Mutating a nanobody against a DUF2787 protein

The starting design is a 122-residue nanobody (VHH) modeled on a DUF2787 domain-containing protein from Desulfobacteraceae. All complexes here are computed, and the binding outcomes drawn from them are predictions, not measurements.

Target sequence: MNIQQHTYPLPVSESLLNILEQEIQKSDVSGNHPTIVNFRDPKYSPETGGFHPVEVMVSATGEILYITDFAYVGYPAELAKDIDFDFSMGVTQCYGQEYSICQNQTLFNIWQENFCCYYDMGIYKISVTEVK

Starting nanobody: DVQLVESGGGSVQAGGSLRLSCAASGRTDDIYALAWFRQAPGKEREFVVAIILDDGRTSYADSVKGRFTISVDNAKDTVYLQMNSLKPEDTAVYYCAAVVVESKGSPPQPYWGLGTQVTVSS

This is the structural model for those sequences.
Amino acid sequence: MNIQQHTYPLPVSESLLNILEQEIQKSDVSGNHPTIVNFRDPKYSPETGGFHPVEVMVSATGEILYITDFAYVGYPAELAKDIDFDFSMGVTQCYGQEYSICQNQTLFNIWQENFCCYYDMGIYKISVTEVK
Amino acid sequence: DVQLVESGGGSVQAGGSLRLSCAASGRTDDIYALAWFRQAPGKEREFVVAIILDDGRTSYADSVKGRFTISVDNAKDTVYLQMNSLKPEDTAVYYCAAVVVESKGSPPQPYWGLGTQVTVSS
């Protein structure tokens, strides 16, 4: 499955696309169904902090549908969306507020650069799941 | 609140070696990982190598495996990059990076040095 590089309302980098392609290609998935790529730091906890889990959904045709960063919130602590880039709905959710996706290019660029660096550093344990 | 200063760059002929150093200062107790990245003219910055300080785990870019080695001093505030069997395509500005992780749920924070030039002539 090749991840599509055009049509996104945010400036998705070549690095992010390559990460998704590599992880999907390493997996045993057929590539004929929507696919979720999950990136997590096994050491992340509400007590110690760490790297937030990230979930990316890719369509069967290779389009990024959403990118979600999660954080522990509340008492008892539960994972919830912290930052959500929903390309299919054209919105961004941040700090509990919803914005037009085009309004948050700066946030996306900073988030994307950091995510790609952490991936390269070997921070994440990664799983790939088809949605059938 | 972490400062990174690279040194050891220079010019060398293909097949040669260089050793880069990066000194970290400031809030160094919270550094989770140290890394080297590089950027050649007209290209995006690319990953070279990282070391996770709590367990010593390393990750290398395929293009440098077997030729480059990352190491840290005992105080874990200076990181080194030993570069052997250098090729013209290794020519780039090399950047030191540190990732700080605080307890209490703050997001990790990357810090970058200003870079040091490595030039490999054929």
């Amino acid at each position: 499955m090749n991840i599509q590089q055009h049509t996104y309302p945010l400036p998705v980098s070549e690095s992010l696309l390559n990460i998704l392609e590599q992880e999907i290609q390493k997996s045993d998935v057929s590539g004929n169904h929507p696919t979720i790529v999950n990136f997590r730091d096994p050491k992340y906890s509400p007590e110690t902090g760490g790297f937030h889990p990230v979930e990316v959904m890719v369509s069967a045709t290779g389009e990024i549908l959403y990118i979600t960063d999660f954080a522990y919130v509340g008492y008892p602590a539960e994972l919830a969306k912290d930052i959500d880039f929903d390309f299919s709905m054209g919105v961004t959710q941040c700090y509990g507020q919803e914005y037009s996706i085009c309004q948050n290019q700066t946030l996306f660029n900073i988030w994307q650069e950091n995510f790609c660096c952490y991936y390269d550093m070997g921070i994440y344990k990664i799983s790939v799941t088809e949605v059938k | 609140d972490v400062q990174l200063v690279e040194s050891g760059g220079g010019s060398v002929q293909a097949g040669g070696s260089l050793r880069l150093s990066c000194a970290a200062s400031g809030r160094t107790d919270d550094i989770y990982a140290l890394a080297w990245f590089r950027q050649a003219p007209g290209k995006e910055r690319e990953f070279v190598v990282a070391i996770i300080l709590d367990d010593g785990r390393t990750s290398y870019a395929d293009s440098v495996k077997g030729r480059f080695t990352i190491s840290v001093d005992n105080a874990k505030d200076t990181v080194y990059l030993q570069m052997n069997s250098l090729k013209p395509e290794d020519t780039a500005v090399y950047y030191c990076a540190a990732v700080v992780v605080e307890s209490k749920g703050s997001p990790p924070q990357p810090y970058w040095g200003l870079g040091t030039q490595v030039t490999v002539s054929s």

Residues are numbered sequentially along each chain, not by an antibody scheme. The nanobody sits across a helical patch and a neighboring loop of the target. Its framework residues Phe37, Phe47 and Trp112, with Ala50 of CDR2, cover the target's helical Cys117, Asp120 and Met121. In CDR3, Val99, Val101 and Pro108 gather around target Phe51, and Pro108 also hydrogen-bonds through its backbone to target Tyr118. CDR2 adds a salt bridge from Asp54 to target Lys43. Mutations always refer to the binder, and each mutant is built from and compared with the best design so far.

Mutant 1. S103N/P110G changes two CDR3 residues: Ser103 grazes target Glu47 and Thr48, and Pro110 rests on target Asn114. The pair probably leaves the binder holding the target far less tightly, by prediction, and is dropped. Asn103 only brushes Thr48, and Gly110 has no stable contact. Binder Pro108 loses its grip on target Tyr118, and binder Ser59 its hydrogen bond to target Met121. Lost packing against the helix is a plausible cause, though this mutant cannot separate the two mutations.

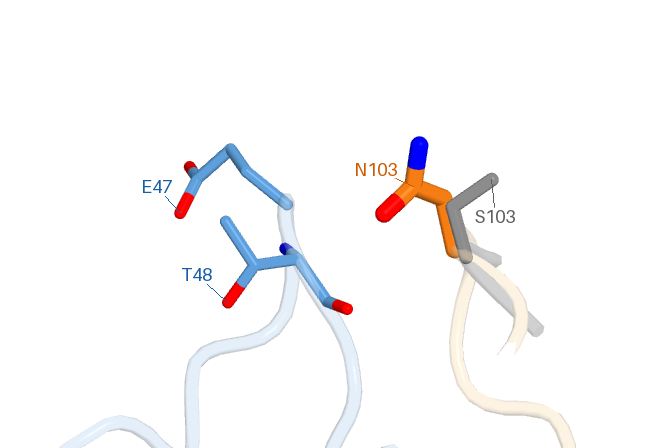
S103N near target Glu47 and Thr48, with the old side chain gray, the new one orange and target residues blue. In every panel, a dashed line is a polar contact in that particular model; the text counts only contacts that most of the models share.

Mutant 2. V101L/P110T replaces Val101, which lies against target Phe51, and Pro110, the partner of target Asn114. Swap these in and the binder ends up a weaker predicted binder, so neither is kept. Leu101 covers both Gly50 and Phe51 of the target, but Thr110 leaves Asn114 and only skims Tyr118. Binder Pro108 comes off target Gly50. The more polar threonine may sit poorly on the helix, although the bulkier leucine could also contribute.

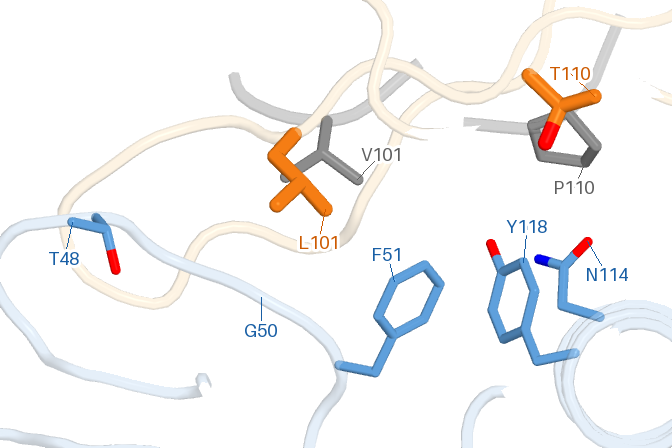
V101L/P110T with target Gly50, Phe51, Asn114 and Tyr118.

Mutant 3. Y32R replaces a CDR1 tyrosine that lies against target Phe51 and Ile123. The model says it strengthens the interface, and it becomes the best design so far. Arg32 keeps the Phe51 contact and forms a salt bridge with target Asp41. Binder Ile52 now covers Ile123, Val101 reaches target Gly49, and an unfavorable approach between binder Glu44 and target Glu14 disappears. Arginine likely suits this spot because its long stem can pack while its charged tip finds a polar partner.

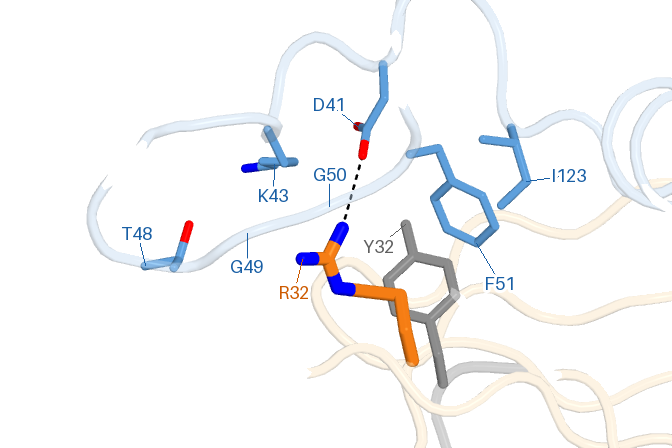
Y32R with target Asp41, Phe51 and Ile123.

Mutant 4. R32I/A33D removes the arginine that contacts target Asp41 and Phe51, and changes Ala33, which lightly touches target Met121 and Ile123. In our computational screen, the pair is predicted to weaken binding sharply and is discarded. The model cannot place this binder reliably, so there are no new contacts to read. Isoleucine has no polar tip, and aspartate would put a charge beside two hydrophobic side chains; either could be responsible.

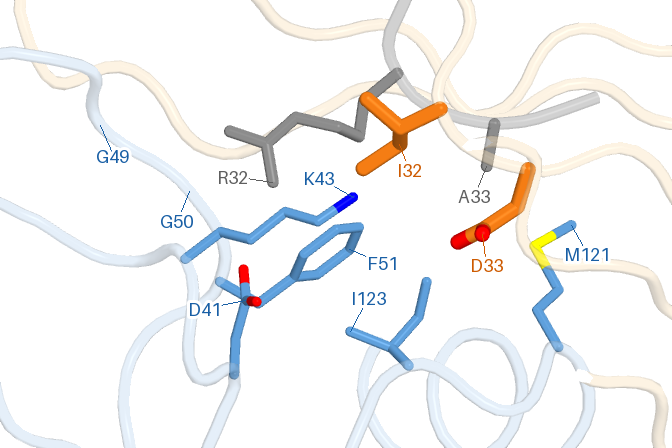
R32I/A33D with target Asp41, Phe51, Met121 and Ile123.

Mutant 5. R57Y replaces a CDR2 arginine that hydrogen-bonds to the backbone of target Gly122. Predicted binding probably stays about as tight, and Arg57 is retained. Tyr57 makes only glancing contact with target Met121 and Gly122, which suggests that the lost hydrogen bond contributes little.

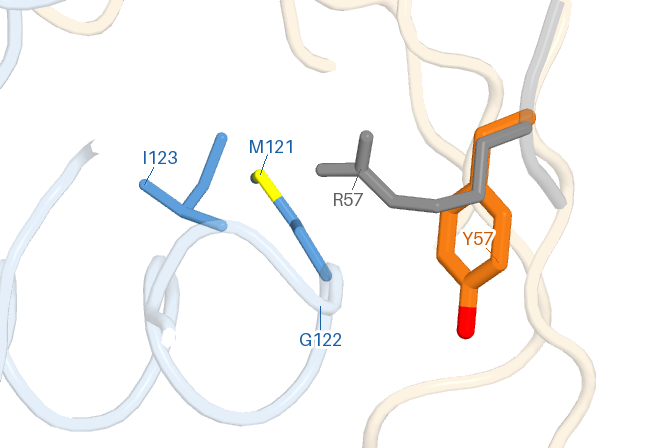
R57Y with target Met121, Gly122 and Ile123.

Mutant 6. G105S adds a small polar side chain to a CDR3 glycine that just brushes target His52. With serine swapped in, the binder is expected to bind much like the best design so far, which stays unchanged. Ser105 finds no lasting partner, so in this setting it seems to add nothing.

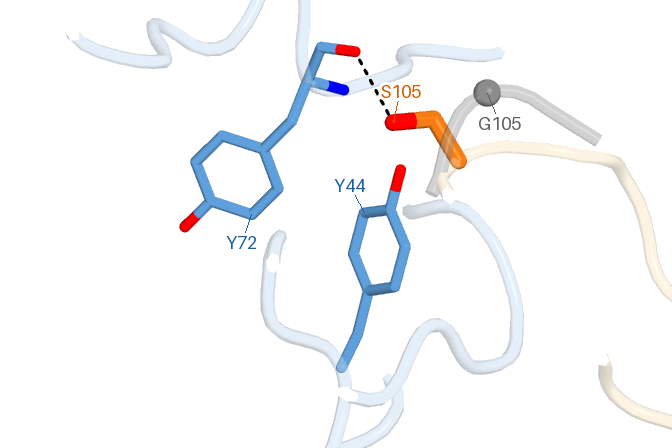
G105S near target Tyr44 and Tyr72.

Mutant 7. R57K/P107L changes Arg57, bonded to the target Gly122 backbone, and Pro107 of CDR3, at the fringe of target His52. The model says the interface remains about as strong, and the pair is not adopted. Lys57 preserves the hydrogen bond, as another long basic residue might. Leu107 settles against His52, but that added packing brings no evident gain.

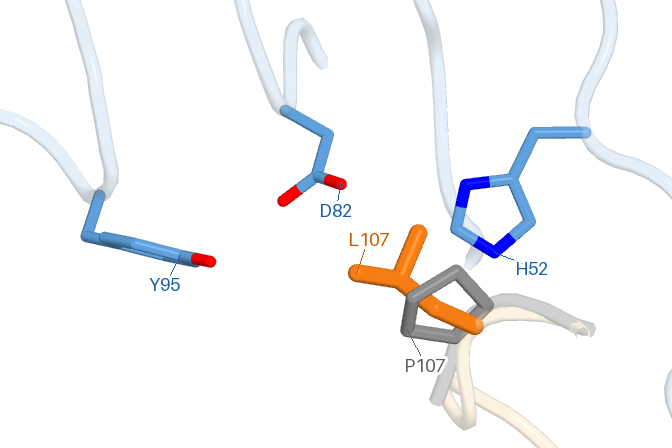
P107L with target His52, Asp82 and Tyr95.

Mutant 8. P110G, now alone, removes the proline ring that rests on target Asn114. The screen predicts much weaker binding, so Pro110 stays. Gly110 makes no lasting contact, and two framework interactions go as well: the salt bridge from binder Arg45 to target Glu113, and binder Trp112 against target Cys117. A side chain at 110 appears to help seat this whole edge of the binder on the helix. This mutation could by itself account for mutant 1.

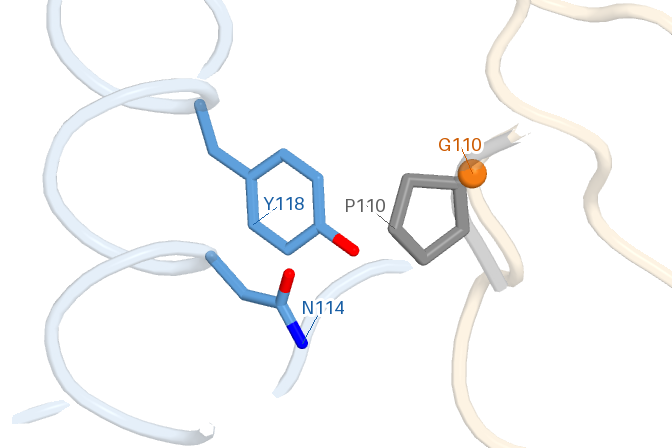
P110G with target Asn114 and Tyr118.

Mutant 9. R57F/P107N revisits Arg57, with its bond to target Gly122, and Pro107, with its faint contact to target His52. The modeled binder probably holds on about as tightly, and neither mutation is carried forward. Phe57 lies against Gly122, and Asn107 hydrogen-bonds to His52. Both positions seem permissive, accepting polar and nonpolar contacts alike.

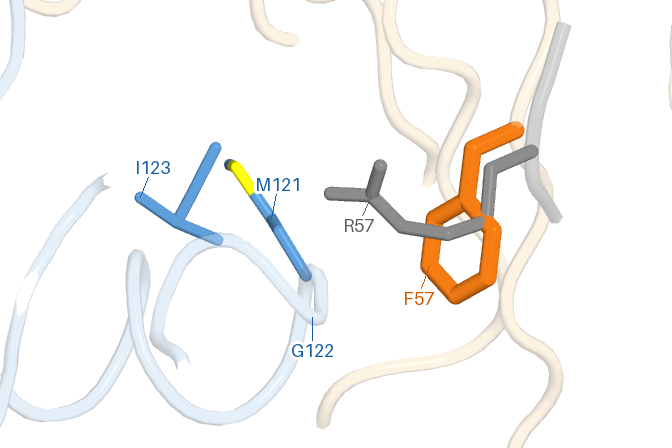
R57F with target Met121, Gly122 and Ile123.

Mutant 10. R32L puts leucine in place of the arginine that pairs with target Asp41 and leans on Phe51. Swap it in and the result is a far weaker predicted binder, so Arg32 remains. Leu32 still touches Phe51 but cannot form the salt bridge. Binder Val101 loses target Gly49 and Phe51, and binder Phe37 loses target Met121, while Pro107 moves onto target His52. Hydrophobic contact alone seems insufficient at 32, where reach and a polar end probably matter.

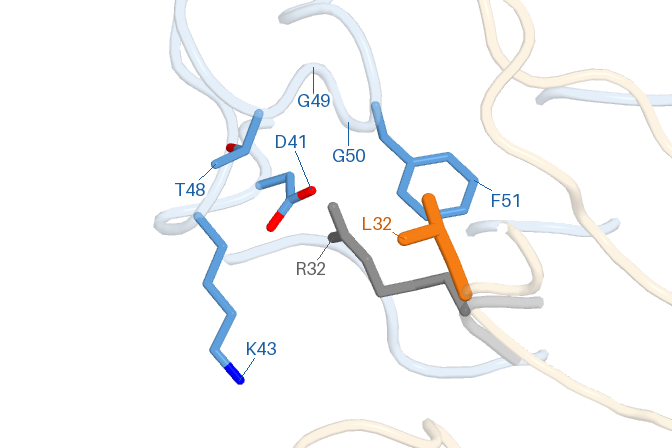
R32L with target Asp41, Gly49 and Phe51.

Mutant 11. S59K lengthens a CDR2 serine that hydrogen-bonds to the backbone of target Met121. The model says interface strength is essentially unchanged, and Ser59 is kept. Lys59 bonds instead to the backbones of target Tyr119 and Asp120, and lies along Asp120 and Met121. The new contacts may simply compensate for the old one, since both residues offer a hydrogen bond to the same stretch of backbone.

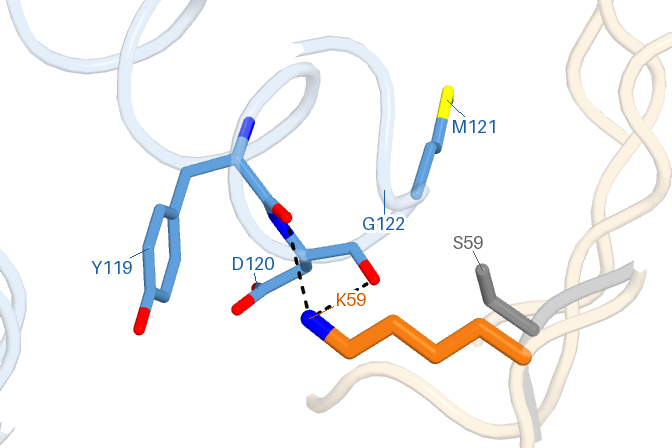
S59K with target Tyr119, Asp120 and Met121.

Mutant 12. K104A/G105S changes Lys104 of CDR3, which has no stable target contact, and Gly105, which grazes target His52. The screen predicts stronger binding, and this becomes the best design so far. Ala104 nestles against target Tyr44 and Pro46 and makes backbone hydrogen bonds to Tyr44 and His52. Binder Ser106 also bonds to His52 through its backbone, while Ser105 only skims His52, Ala71 and Tyr72. Binder Arg32 trades its Asp41 salt bridge for a hydrogen bond to the target Thr48 backbone, and Val101 leaves target Phe51. A small residue at 104 likely lets the CDR3 backbone approach the target loop. G105S alone made no clear difference, which points to K104A, although the two may cooperate.

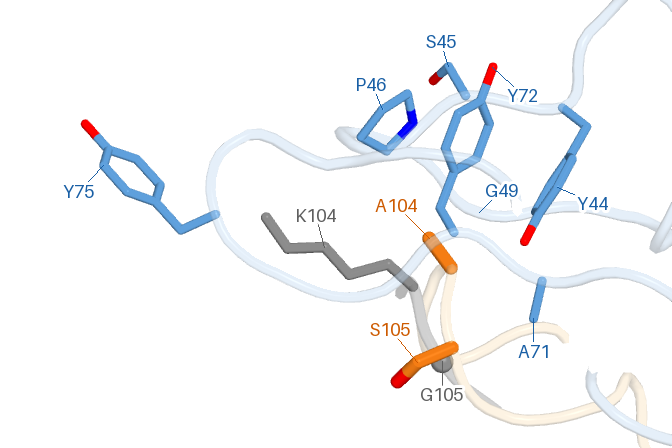
K104A/G105S with target Tyr44, Pro46, Ala71 and Tyr72.

Mutant 13. Q109P replaces a CDR3 glutamine in slight contact with target Tyr118. Predicted binding is probably looser, and Gln109 stays. Pro109 only brushes target Asn114 and Tyr118, but the binder shifts on the target. Its Arg32 leaves the Thr48 backbone for Asp41 and Lys43, Asp54 takes over the Lys43 salt bridge from Asp55, and Ile52 comes off target Ile123. A third consecutive proline, between Pro108 and Pro110, may constrain the backbone awkwardly; with Pro107 it makes a run of four. Regaining the Asp41 salt bridge does not make up for the change.

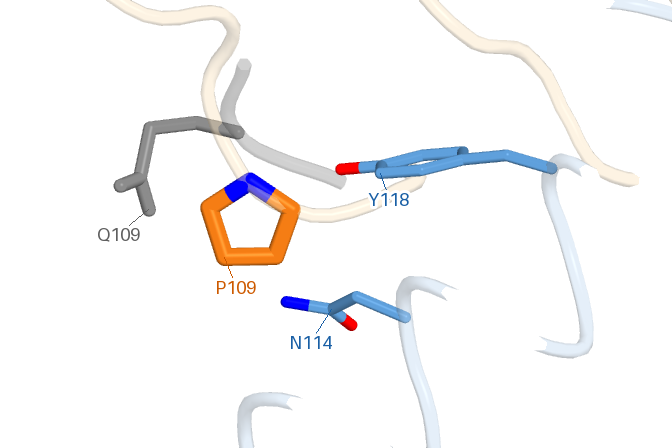
Q109P with target Asn114 and Tyr118.

Mutant 14. D54E/S103A changes Asp54, which lies against target Lys43, and Ser103, which skims target Gly49 and Gly50. With both swapped in, the binder is expected to match the best design so far, and the pair is set aside. Glu54 still rests on Lys43, and Ala103 just touches Gly49. The acid is conserved and position 103 makes little contact, which probably explains the tolerance.

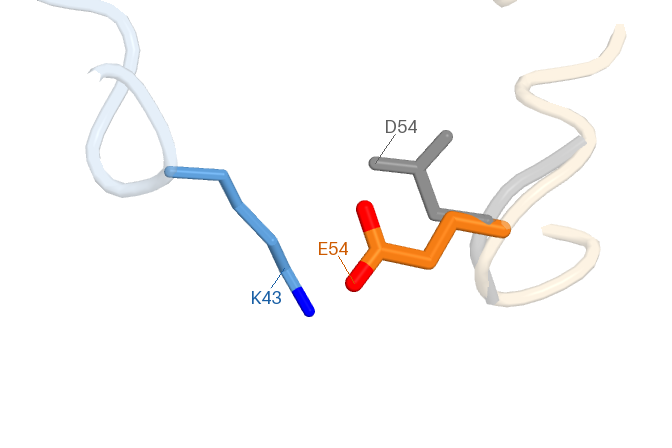
D54E with target Lys43.

Mutant 15. S106R/P110L changes Ser106, whose backbone bonds to target His52, and Pro110, on target Asn114. The model says the interface holds at about the same strength, so the best design so far stands. Arg106 keeps the backbone bond, which needs no particular side chain. Leu110 spreads across target Asn114, Cys117 and Tyr118, while binder Asp54 gains a salt bridge to Lys43 and Pro107 meets His52. Alongside the glycine and threonine mutants, this suggests that 110 needs nonpolar packing more than proline itself.

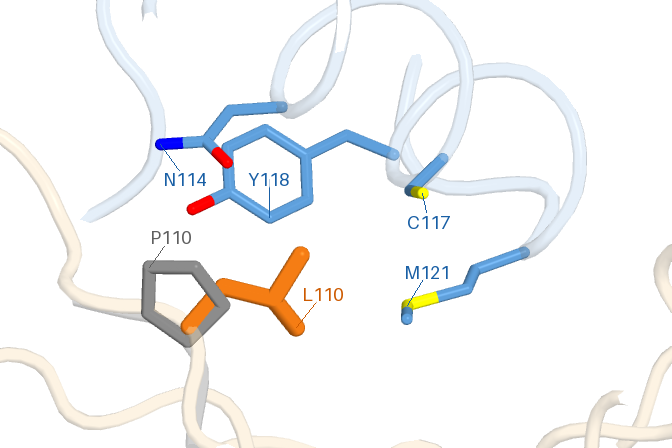
P110L with target Asn114, Cys117 and Tyr118.

Mutant 16. D55E/V101S alters Asp55 of CDR2, salt-bridged to target Lys43, and Val101, which covers target Gly49 and Gly50. The screen predicts little change in binding, and neither is kept. Glu55 loses the bridge and hardly reaches Lys43. Ser101 stays against Gly50 and hydrogen-bonds to its backbone. Glycines leave the backbone exposed, so a small polar residue may serve here, and the salt bridge is either dispensable or offset.

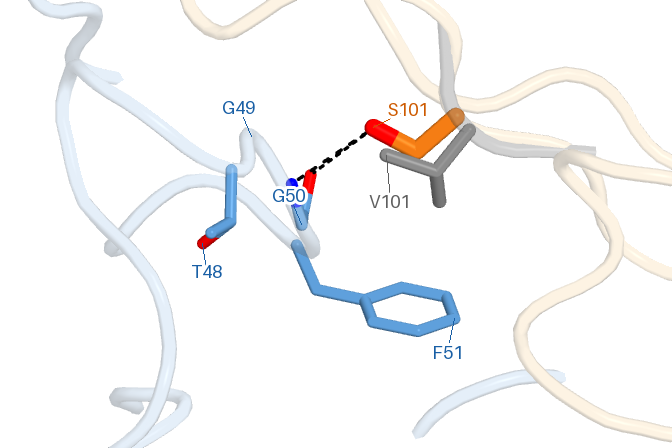
V101S with target Gly49, Gly50 and Phe51.

Mutant 17. S103G removes a side chain that only skims target Gly49 and Gly50. The modeled binder probably binds just about as tightly, and Ser103 is retained. Gly103 makes the same faint contacts, and binder Ser105 gains a hydrogen bond to the target Tyr72 backbone without apparent benefit. The serine side chain at 103 seems to do little.

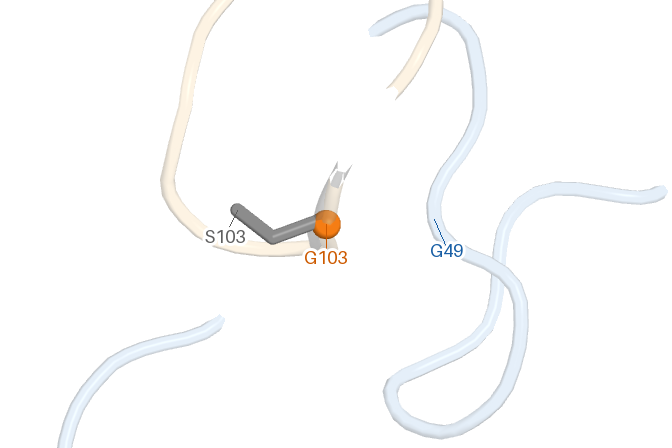
S103G with target Gly49.

Mutant 18. A104L enlarges the alanine that rests on target Tyr44 and Pro46 and bonds through its backbone to Tyr44 and His52. Swap in leucine and the binder ends up weaker in prediction, so Ala104 stays. Leu104 keeps the Tyr44 hydrogen bond and the Pro46 contact, but loses the His52 bond and the packing on Tyr44. Like the original lysine, leucine is probably too large for a close fit to this loop.

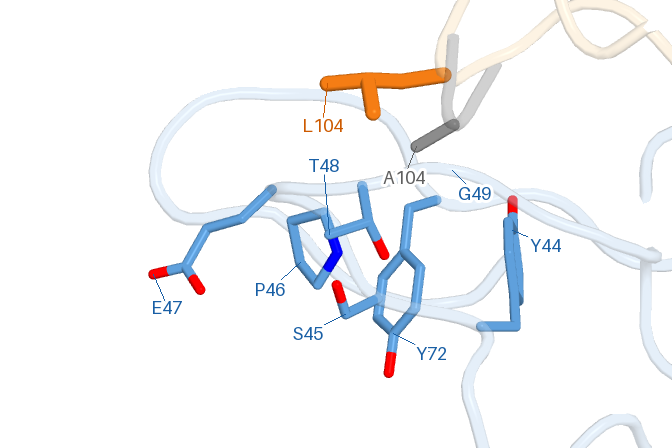
A104L with target Tyr44, Pro46 and Gly49.

The best design overall is mutant 12, carrying Y32R/K104A/G105S. It is predicted to bind far better than the start, and its interface is modeled with confidence.

Final nanobody: DVQLVESGGGSVQAGGSLRLSCAASGRTDDIRALAWFRQAPGKEREFVVAIILDDGRTSYADSVKGRFTISVDNAKDTVYLQMNSLKPEDTAVYYCAAVVVESASSPPQPYWGLGTQVTVSS

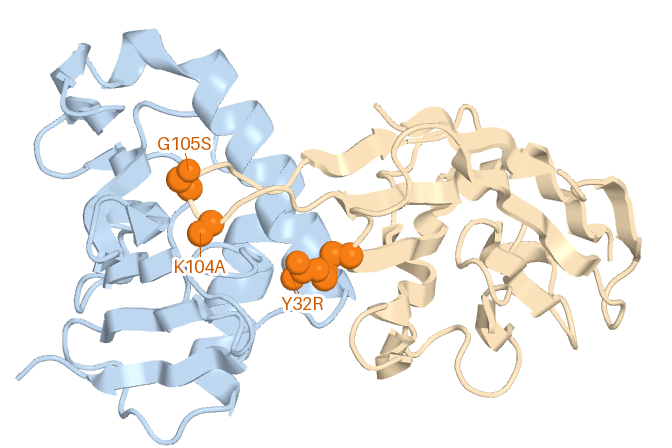
The final complex, with the target pale blue, the binder pale orange and the side chains that differ from the start as orange spheres.

On the target's helical patch, the predictions favor hydrophobic cover. Binder Ala35, Phe37, Phe47, Ala50, Val99, Pro108 and Trp112 together cover target Cys117, Tyr118 and Met121, with Val99 and Pro108 also on Phe51 and Arg45 pairing with Glu113. These binder positions were not mutated, so their role is inferred from contacts alone. Position 110 does best with a nonpolar side chain against target Asn114: proline, or apparently leucine.

On the target loop from Lys43 to His52, the predictions favor polar contacts and a close backbone fit. That means arginine at binder position 32, long enough to reach Asp41 or the Thr48 backbone, and a small residue such as alanine at 104, with the backbones of 104 and 106 bonded to the loop. Positions 54, 55, 57, 59, 101, 103, 105, 106 and 107 each accept at least one substitution, and extra contacts in those mutants bring no clear predicted gain. The predictions argue against a purely aliphatic residue at 32, bulk at 104, proline at 109 and glycine at 110.